The binder covers a stretch of β-sheet and its adjoining loops on small ribosomal subunit protein uS10. Exposed leucine, isoleucine, methionine and phenylalanine side chains run across this surface, with charged residues and loop prolines around them.

Target sequence: MNTKVEGKGEPEIQQQMNRIRVTLNSPDVKKLEKVCSDLIRAAKENAVQVNGPVRMPTKTLRITTRKTPCGEGSKTWDRFQMRIHKRIIDLKSTSEIVKKITAIGISPGVDIEFTIANS

The starting design is a 63-residue helical minibinder: ESEYERFMRKMAGMNAAELQALLDDFEAQFRRESGPPDDDQYVLLRQIRYVLEAKRLEELLNQ

Predicted starting complex, target first:
């Protein structure tokens, strides 16, 4: 895309440097903190500028389900008030490096979403 | 024990058919309350789906 070498601070760039926001959501705060730590460590190992983790407001889900999964017996209900924790980590890197970094932090209990904020 | 740990323990005791029914029930609950799942609801549905897929694989391997 860009072929100019003027103001060269990032030599050998194959892709555009982007500001990438990584949003992590999980009902399991222990896993969330671990994934955040692993992601930040990996970013630093790859010399990627990283900001965070930023704690976002925790959302509460109120859900109702049967106490027994099979459905026979007396009608009894379980109620759960589950907290969904959210963290934001900002990176300044190429998409290729970000994919590498986030692959090591993937956990089945933690949702990871990244958004490119290019401008 | 947290609410999340209690929920996970409940799912661990369910088979794949029961987990599919749970997933369907929660999707219906959320749709009734707010339409398409928002980000927080989606996180929960995804958790259920992960456990469900693990149970389906386990049942397949035990054939």
């Amino acid at each position: 895309m860009n072929t100019k070498v003027e103001g060269k601070g990032e030599p050998e760039i194959q892709q555009q440097m982007n500001r990438i926001r990584v949003t992590l959501n999980s009902p399991d705060v222990k896993k969330l903190e671990k994934v955040c730590s692993d992601l930040i460590r990996a970013a630093k190992e790859n010399a990627v500028q990283v900001n965070g983790p930023v704690r976002m407001p925790t959302k509460t889900l109120r859900i109702t389900t049967r106490k027994t999964p099979c459905g026979e017996g007396s009608k009894t209900w379980d109620r759960f008030q589950m907290r969904i924790h959210k963290r934001i980590i900002d990176l300044k890197s190429t998409s290729e490096i970000v994919k590498k970094i986030t692959a090591i932090g993937i956990s089945p209990g933690v949702d990871i979403e990244f958004t490119i904020a290019n401008s | 024990e947290s609410e999340y740990e209690r929920f996970m323990r409940k799912m661990a005791g369910m088979n794949a058919a029961e987990l599919q029914a749970l997933l369907d029930d929660f999707e219906a609950q959320f749709r009734r309350e707010s339409g398409p799942p928002d980000d927080d609801q989606y996180v929960l549905l995804r958790q259920i789906r992960y456990v469900l897929e693990a149970k389906r694989l386990e049942e397949l391997l035990n054939q």

Every structure and binding outcome described here comes from computation rather than experiment. Each variant is made from the baseline, the best design so far, and compared with it.

## Variant 1: Y4M, E18D

The binding outlook for Y4M with E18D is likely negative. In the baseline, binder Tyr4 lies against target Pro27, Asp28 and Met82, while binder Glu18 meets target Pro69. The variant cannot be placed reliably, so the lost aromatic ring is only a possible cause.

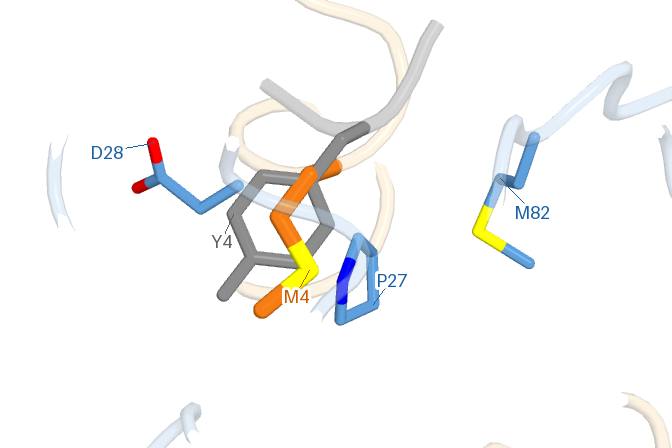
Y4M beside target Pro27, Asp28 and Met82, with the old side chain gray, the new one orange and target residues blue. Here and below, any dashes link polar atoms that lie close in one sampled model; the text follows the consensus of the predictions, so the two can differ.

## Variant 2: F7H, E18R

Swap in F7H and E18R, and predicted binding ends up far weaker. Binder Phe7 normally rests on target Phe80 and Met82. No dependable complex emerges, but a smaller, more polar histidine plausibly suits that hydrophobic pair poorly.

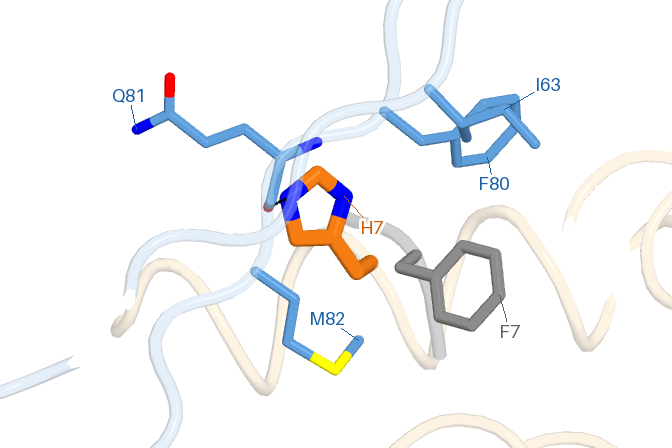
F7H with target Ile63, Phe80, Gln81 and Met82.

## Variant 3: E18R, Y50T

For E18R with Y50T, the predicted outcome is a loss of affinity. Binder Glu18 and Tyr50 lean on target loop prolines, Pro69 and Pro108 respectively. Threonine may be too short to cover its proline, though the new arrangement is uncertain and arginine could share the blame.

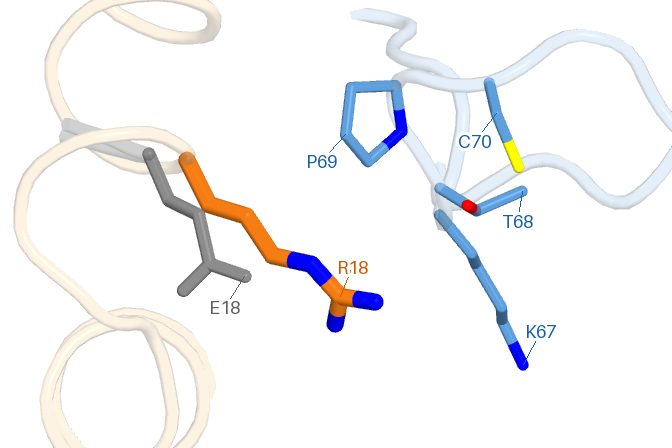
E18R beside the target loop from Lys67 to Cys70.

## Variant 4: R46E, Y50M

The thing to know about R46E with Y50M is that it leaves modelled affinity about the same. Binder residue 46 gives up its salt bridge to target Asp111, while Met50 keeps the contact with target Pro108 and adds Gly109. Either the bridge is dispensable or methionine compensates.

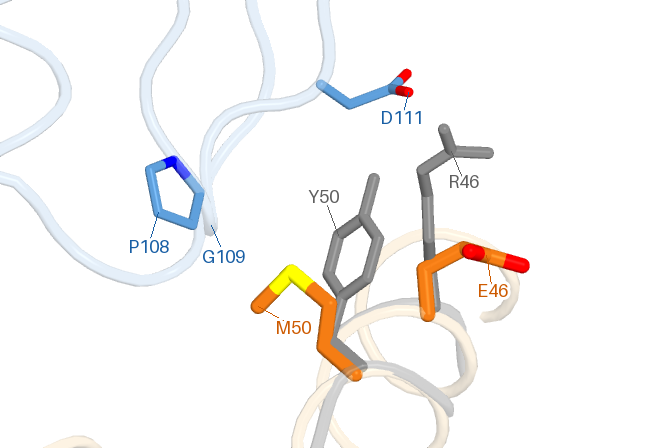
Y50M and R46E with target Pro108, Gly109 and Asp111.

## Variant 5: F26Q, V43I

The predicted outlook for F26Q with V43I is neutral. Binder Gln26 keeps target Ile63 but loses Thr65, and binder Ile43 keeps target Asn25 and Asp111 but loses Ile84. Binder Arg6 and Lys10 also shed contacts. Position 26 apparently does not need a ring.

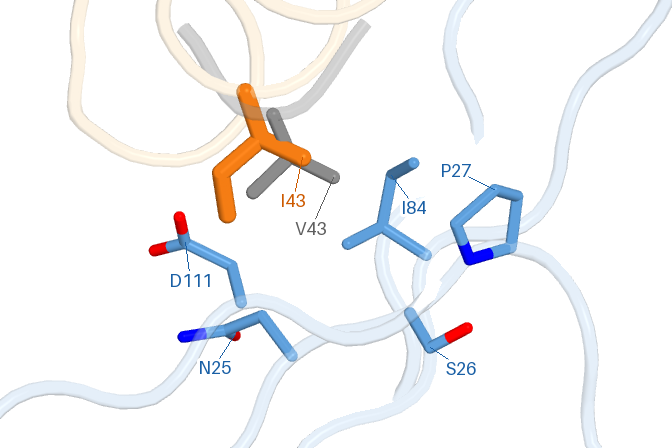
V43I among target Asn25, Ile84 and Asp111.

## Variant 6: F30Y, Q41L

With F30Y and Q41L swapped in, the design is expected to bind more weakly. Binder Phe30 sits on target Ile63, whereas binder Gln41 only grazes target Leu61. Burying a tyrosine hydroxyl could be costly, but there is no trustworthy structure to check.

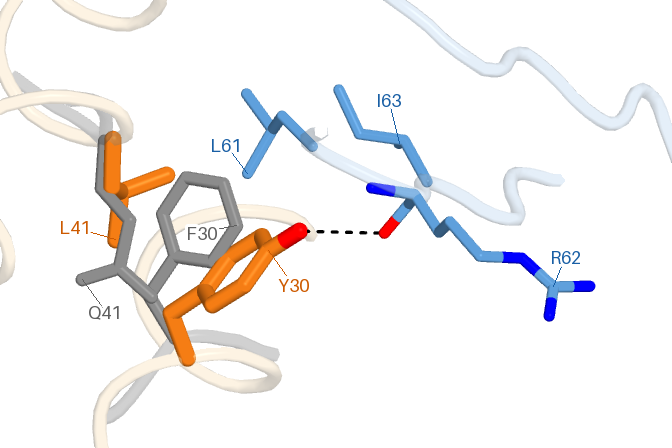
F30Y and Q41L along target Leu61, Arg62 and Ile63.

## Variant 7: L22Y, Q41W

The prediction for L22Y with Q41W is lower affinity. Binder Leu22 and Gln41 just brush target Thr65 and Leu61, respectively. Large aromatics may crowd these sites, although their placement is unresolved.

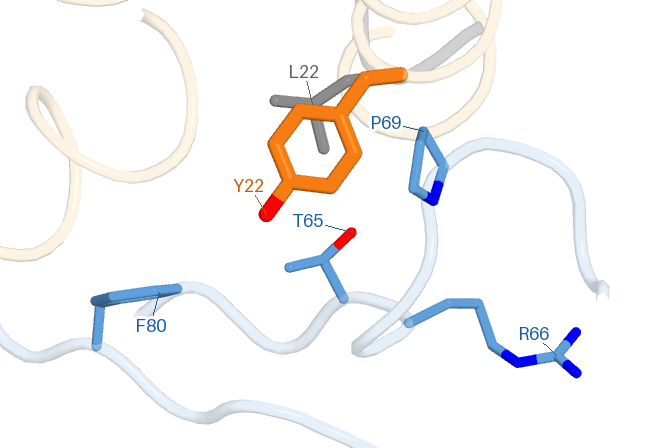
L22Y near target Thr65, Arg66, Pro69 and Phe80.

## Variant 8: Q41N, Q47N

Together, Q41N and Q47N greatly weaken the modelled interaction. Binder Gln47 lies against target Gly109 and hydrogen-bonds to its backbone, while Gln41 makes little contact. Asparagine is one carbon shorter and may miss that bond, an inference made without a reliable bound model.

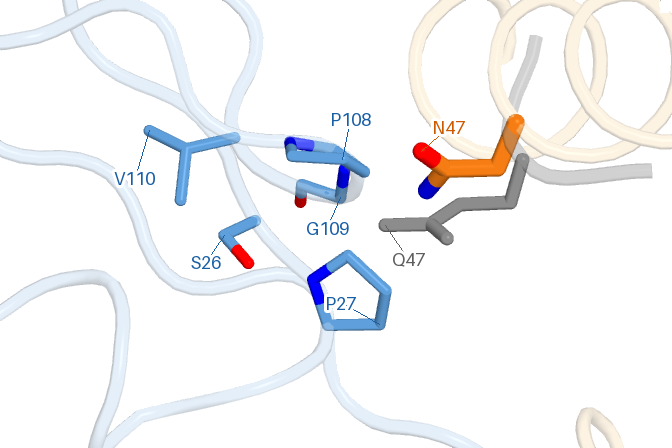
Q47N near target Pro27, Pro108, Gly109 and Val110.

## Variant 9: F7Y, F26V

The computed binding outlook for F7Y with F26V is neutral. Binder Tyr7 still covers target Phe80 and Met82, and binder Val26 retains target Ile63 while letting go of Thr65. Keeping a six-membered ring at position 7 probably preserves the packing that matters.

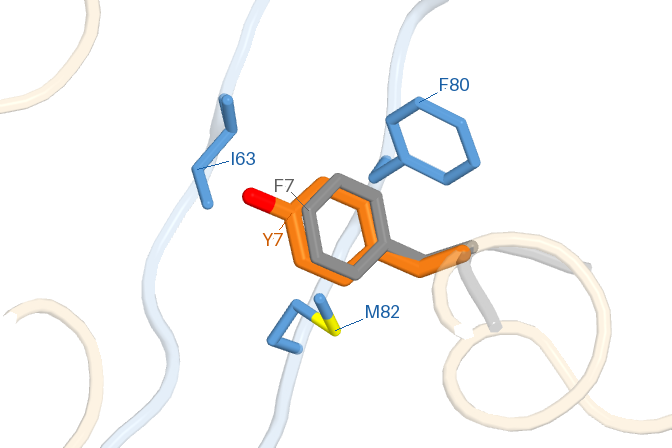
F7Y with target Ile63, Phe80 and Met82.

## Variant 10: F7N, V43S

Bring in F7N and V43S, and predicted binding falls sharply. These remove the ring over target Phe80 and Met82 and the valine against target Asn25, Ile84 and Asp111. The binder finds no convincing position, perhaps because small polar groups leave both patches poorly covered.

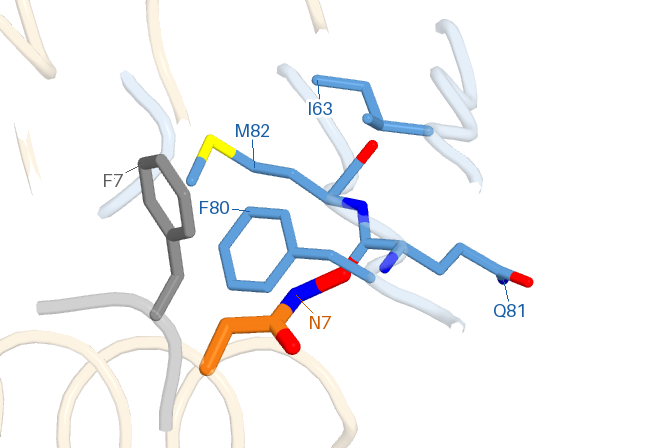
F7N near target Ile63, Phe80, Gln81 and Met82.

## Variant 11: E18K, D40V

For E18K with D40V, predicted affinity is essentially unchanged. Binder Lys18 only skims target Pro69 and Cys70. Binder Val40 still touches target Lys59, Leu61 and Ile84 but cannot form aspartate's salt bridge to Lys59. A new bridge from binder Asp39 to target Lys86 may offset that loss.

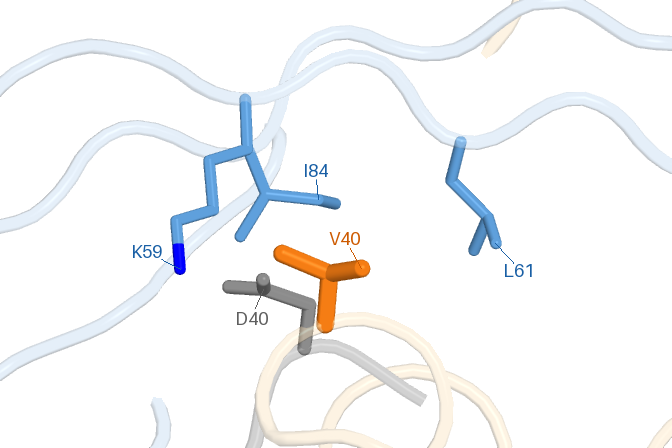
D40V against target Lys59, Leu61 and Ile84.

## Variant 12: E18V, V43E

The main point about E18V with V43E is that it severely weakens the predicted interaction. Binder Val43 sits against target Ile84 and Asp111, so glutamate would put a negative charge beside both a hydrophobic group and another acid. That is a plausible cause, but the complex is unresolved and E18V may contribute.

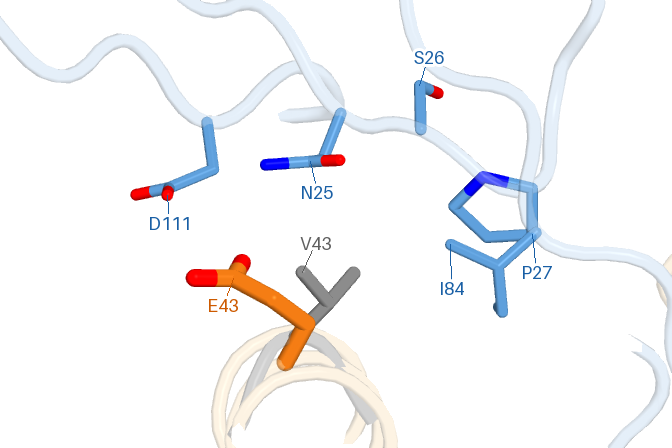
V43E among target Asn25, Ile84 and Asp111.

## Variant 13: D39E, D40F

The predicted binding outlook for D39E with D40F is positive. Binder Asp39 has no consistent partner, but the longer Glu39 forms a salt bridge with target Lys86. Binder Phe40 gives up the bridge to target Lys59 and lies against Lys59, Ile84 and Lys86, where the lysines' hydrocarbon stems probably suit a ring. Either change could be responsible, and both enter the baseline.

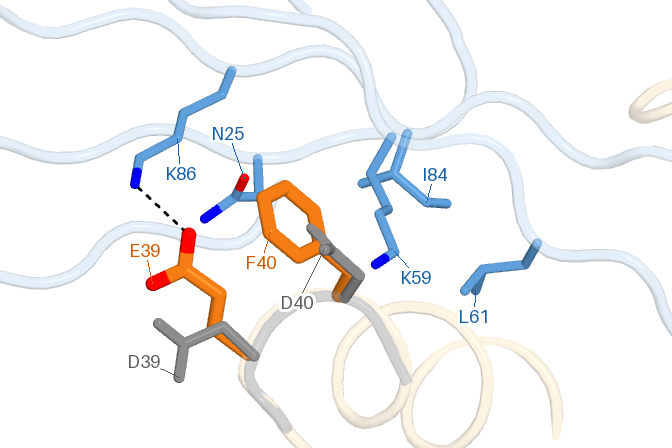
D40F and D39E with target Lys59, Ile84 and Lys86.

## Variant 14: R6L, V43H

Add R6L and V43H to this new baseline, and expected binding is much weaker. Binder Arg6 reaches the target's Arg79 backbone and Phe80, and leucine cannot replace its side-chain hydrogen bond. Histidine may also be too bulky or polar for valine's place beside target Ile84. No reliable model separates the two effects.

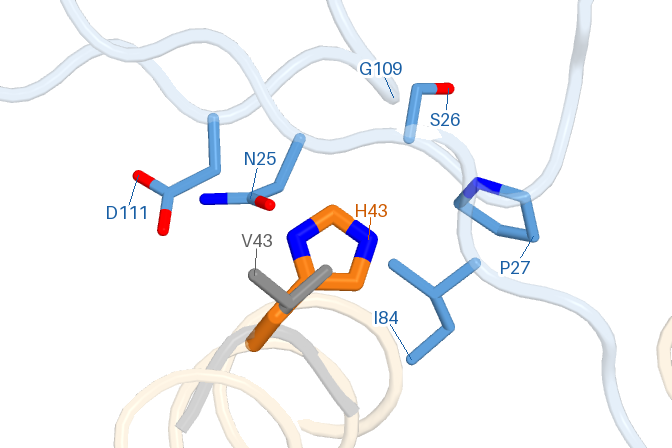
V43H among target Asn25, Pro27, Ile84 and Asp111.

## Variant 15: E18D, Y50M

The computed result for E18D with Y50M is no real change in affinity. Binder Asp18 and Met50 keep their predecessors' contacts with target Pro69 and Pro108. This tolerance points to Y4M as the likelier problem in variant 1.

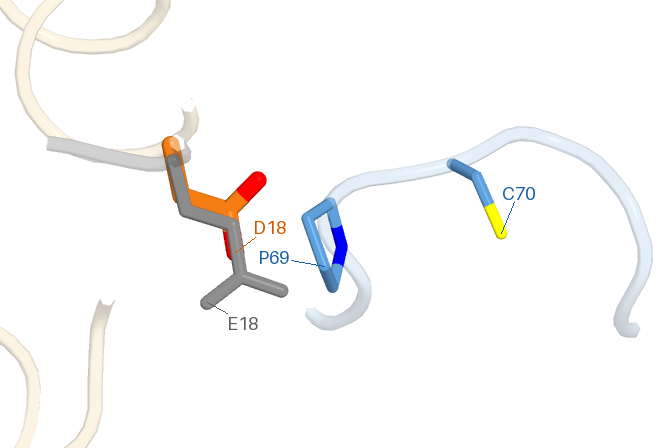
E18D beside target Pro69 and Cys70.

## Variant 16: E3D, Q29M

Pairing E3D with Q29M leaves predicted binding much as it is. Binder Asp3 preserves the hydrogen bond to the target's Gln81 backbone and shifts its packing to Phe80. Binder Met29 loses glutamine's bond to the target's Thr64 backbone but meets Ile63, possibly an even trade.

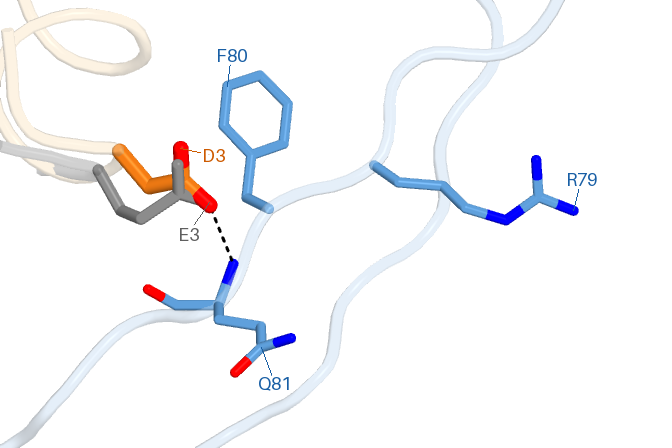
E3D along target Arg79, Phe80 and Gln81.

## Variant 17: Y4S, F7W

The modelled outlook for Y4S with F7W is negative. Binder Trp7 spreads beyond target Phe80 and Met82 to Ile63 and Thr65, but binder Ser4 abandons target Asp28 and Met82 and scarcely reaches Pro27. Binder Gln29 also loses its bond to the target backbone. The larger ring apparently cannot make up for these losses, and may itself disturb the fit.

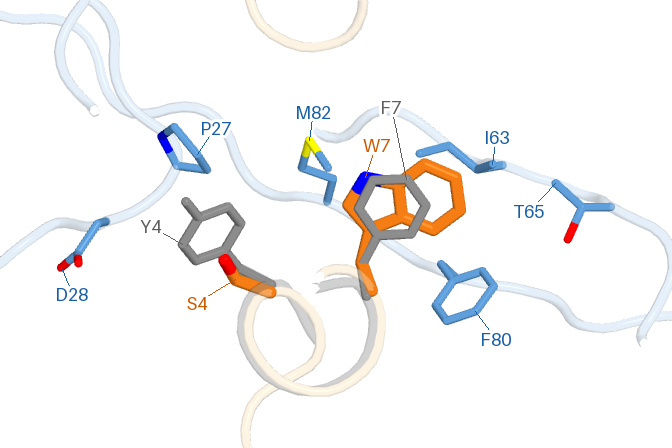
F7W and Y4S with target Pro27, Asp28, Ile63, Thr65, Phe80 and Met82.

## Variant 18: E3R, R6M

Swap in E3R and R6M, and the design is predicted to be a weaker binder. Binder Arg3 still touches target Gln81 but no longer bonds to its backbone, and Met6 keeps none of Arg6's target contacts. Losing both anchors on this strand probably outweighs a new bond from binder Gln29 to the target's Arg62 backbone.

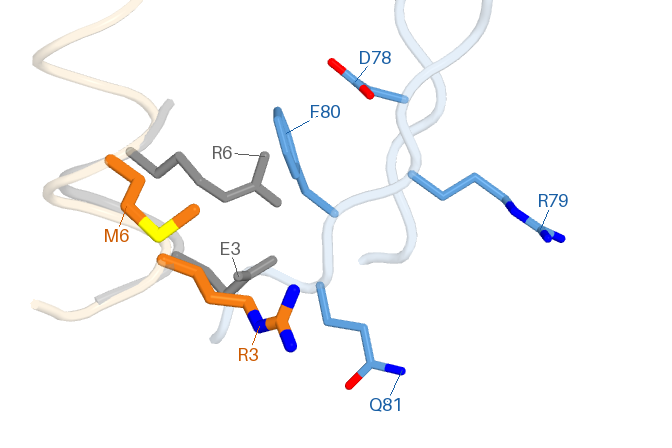
E3R and R6M along target Asp78 to Gln81.

## Variant 19: M8E, F26V

For M8E with F26V, the predicted outcome is a large gain of affinity, and both changes are kept. Binder Val26 holds target Ile63 and releases Thr65. Binder Phe7 now reaches that same Ile63, binder Leu22 settles on target Thr65, and binder Asp38 forms a salt bridge with target Lys59.

A smaller residue 26 may let the helices sit closer, yet F26V brings no predicted gain alongside F7Y on the earlier baseline, so it cannot take sole credit. Binder Glu8 replaces a methionine with no stable target contact and lies near the like-charged target Asp28, which does not explain a benefit.

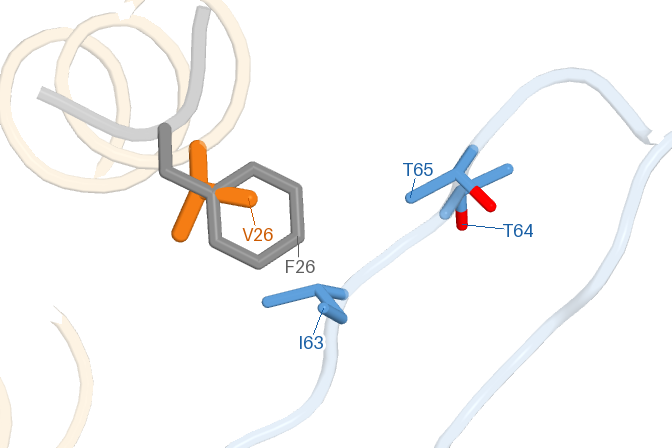
F26V beside target Ile63, Thr64 and Thr65.

## The resulting design

The best design is variant 19, carrying M8E, F26V, D39E and D40F. Its interface is modelled with confidence, and it is predicted to bind far better than the start.

Final sequence: ESEYERFERKMAGMNAAELQALLDDVEAQFRRESGPPDEFQYVLLRQIRYVLEAKRLEELLNQ

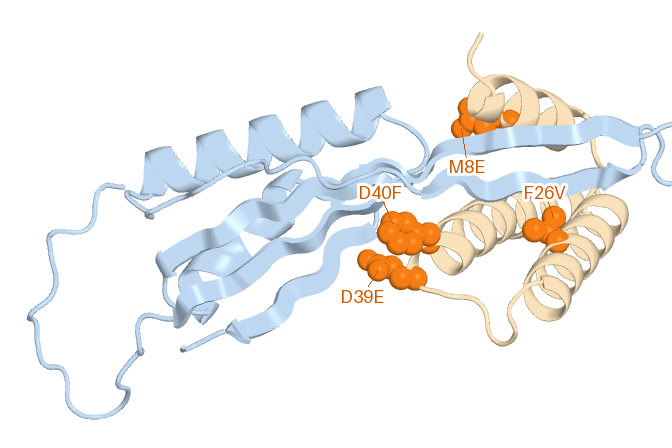
The whole final complex, with the target pale blue, the binder pale orange and the side chains changed from the start as orange spheres.

## What this target wants

The predictions favor hydrophobic cover over target Ile63, Phe80 and Met82, supplied by binder Tyr4, Phe7, Phe30 and Leu44. Tyrosine is tolerated at binder position 7, and valine is enough at 26. Near target Lys59, Ile84 and Lys86, they favor binder Glu39 paired with Phe40, with valine or isoleucine at 43.

Around this core, they favor side chains that hydrogen-bond to the target backbone: an acid at binder position 3, arginine at 6 and glutamine at 47. Binder positions 18, 29, 46 and 50 accept at least some substitutions.

Because every change comes paired with another, the cautions are inferences. The predictions argue against small or polar replacements for binder Phe7, removing the ring at 4, polar or charged residues at 43, shortening Gln47, and stripping the backbone bonds at 3 and 6 together. More tentatively, they discourage a hydroxyl at 30 and bulky aromatics at 22 and 41.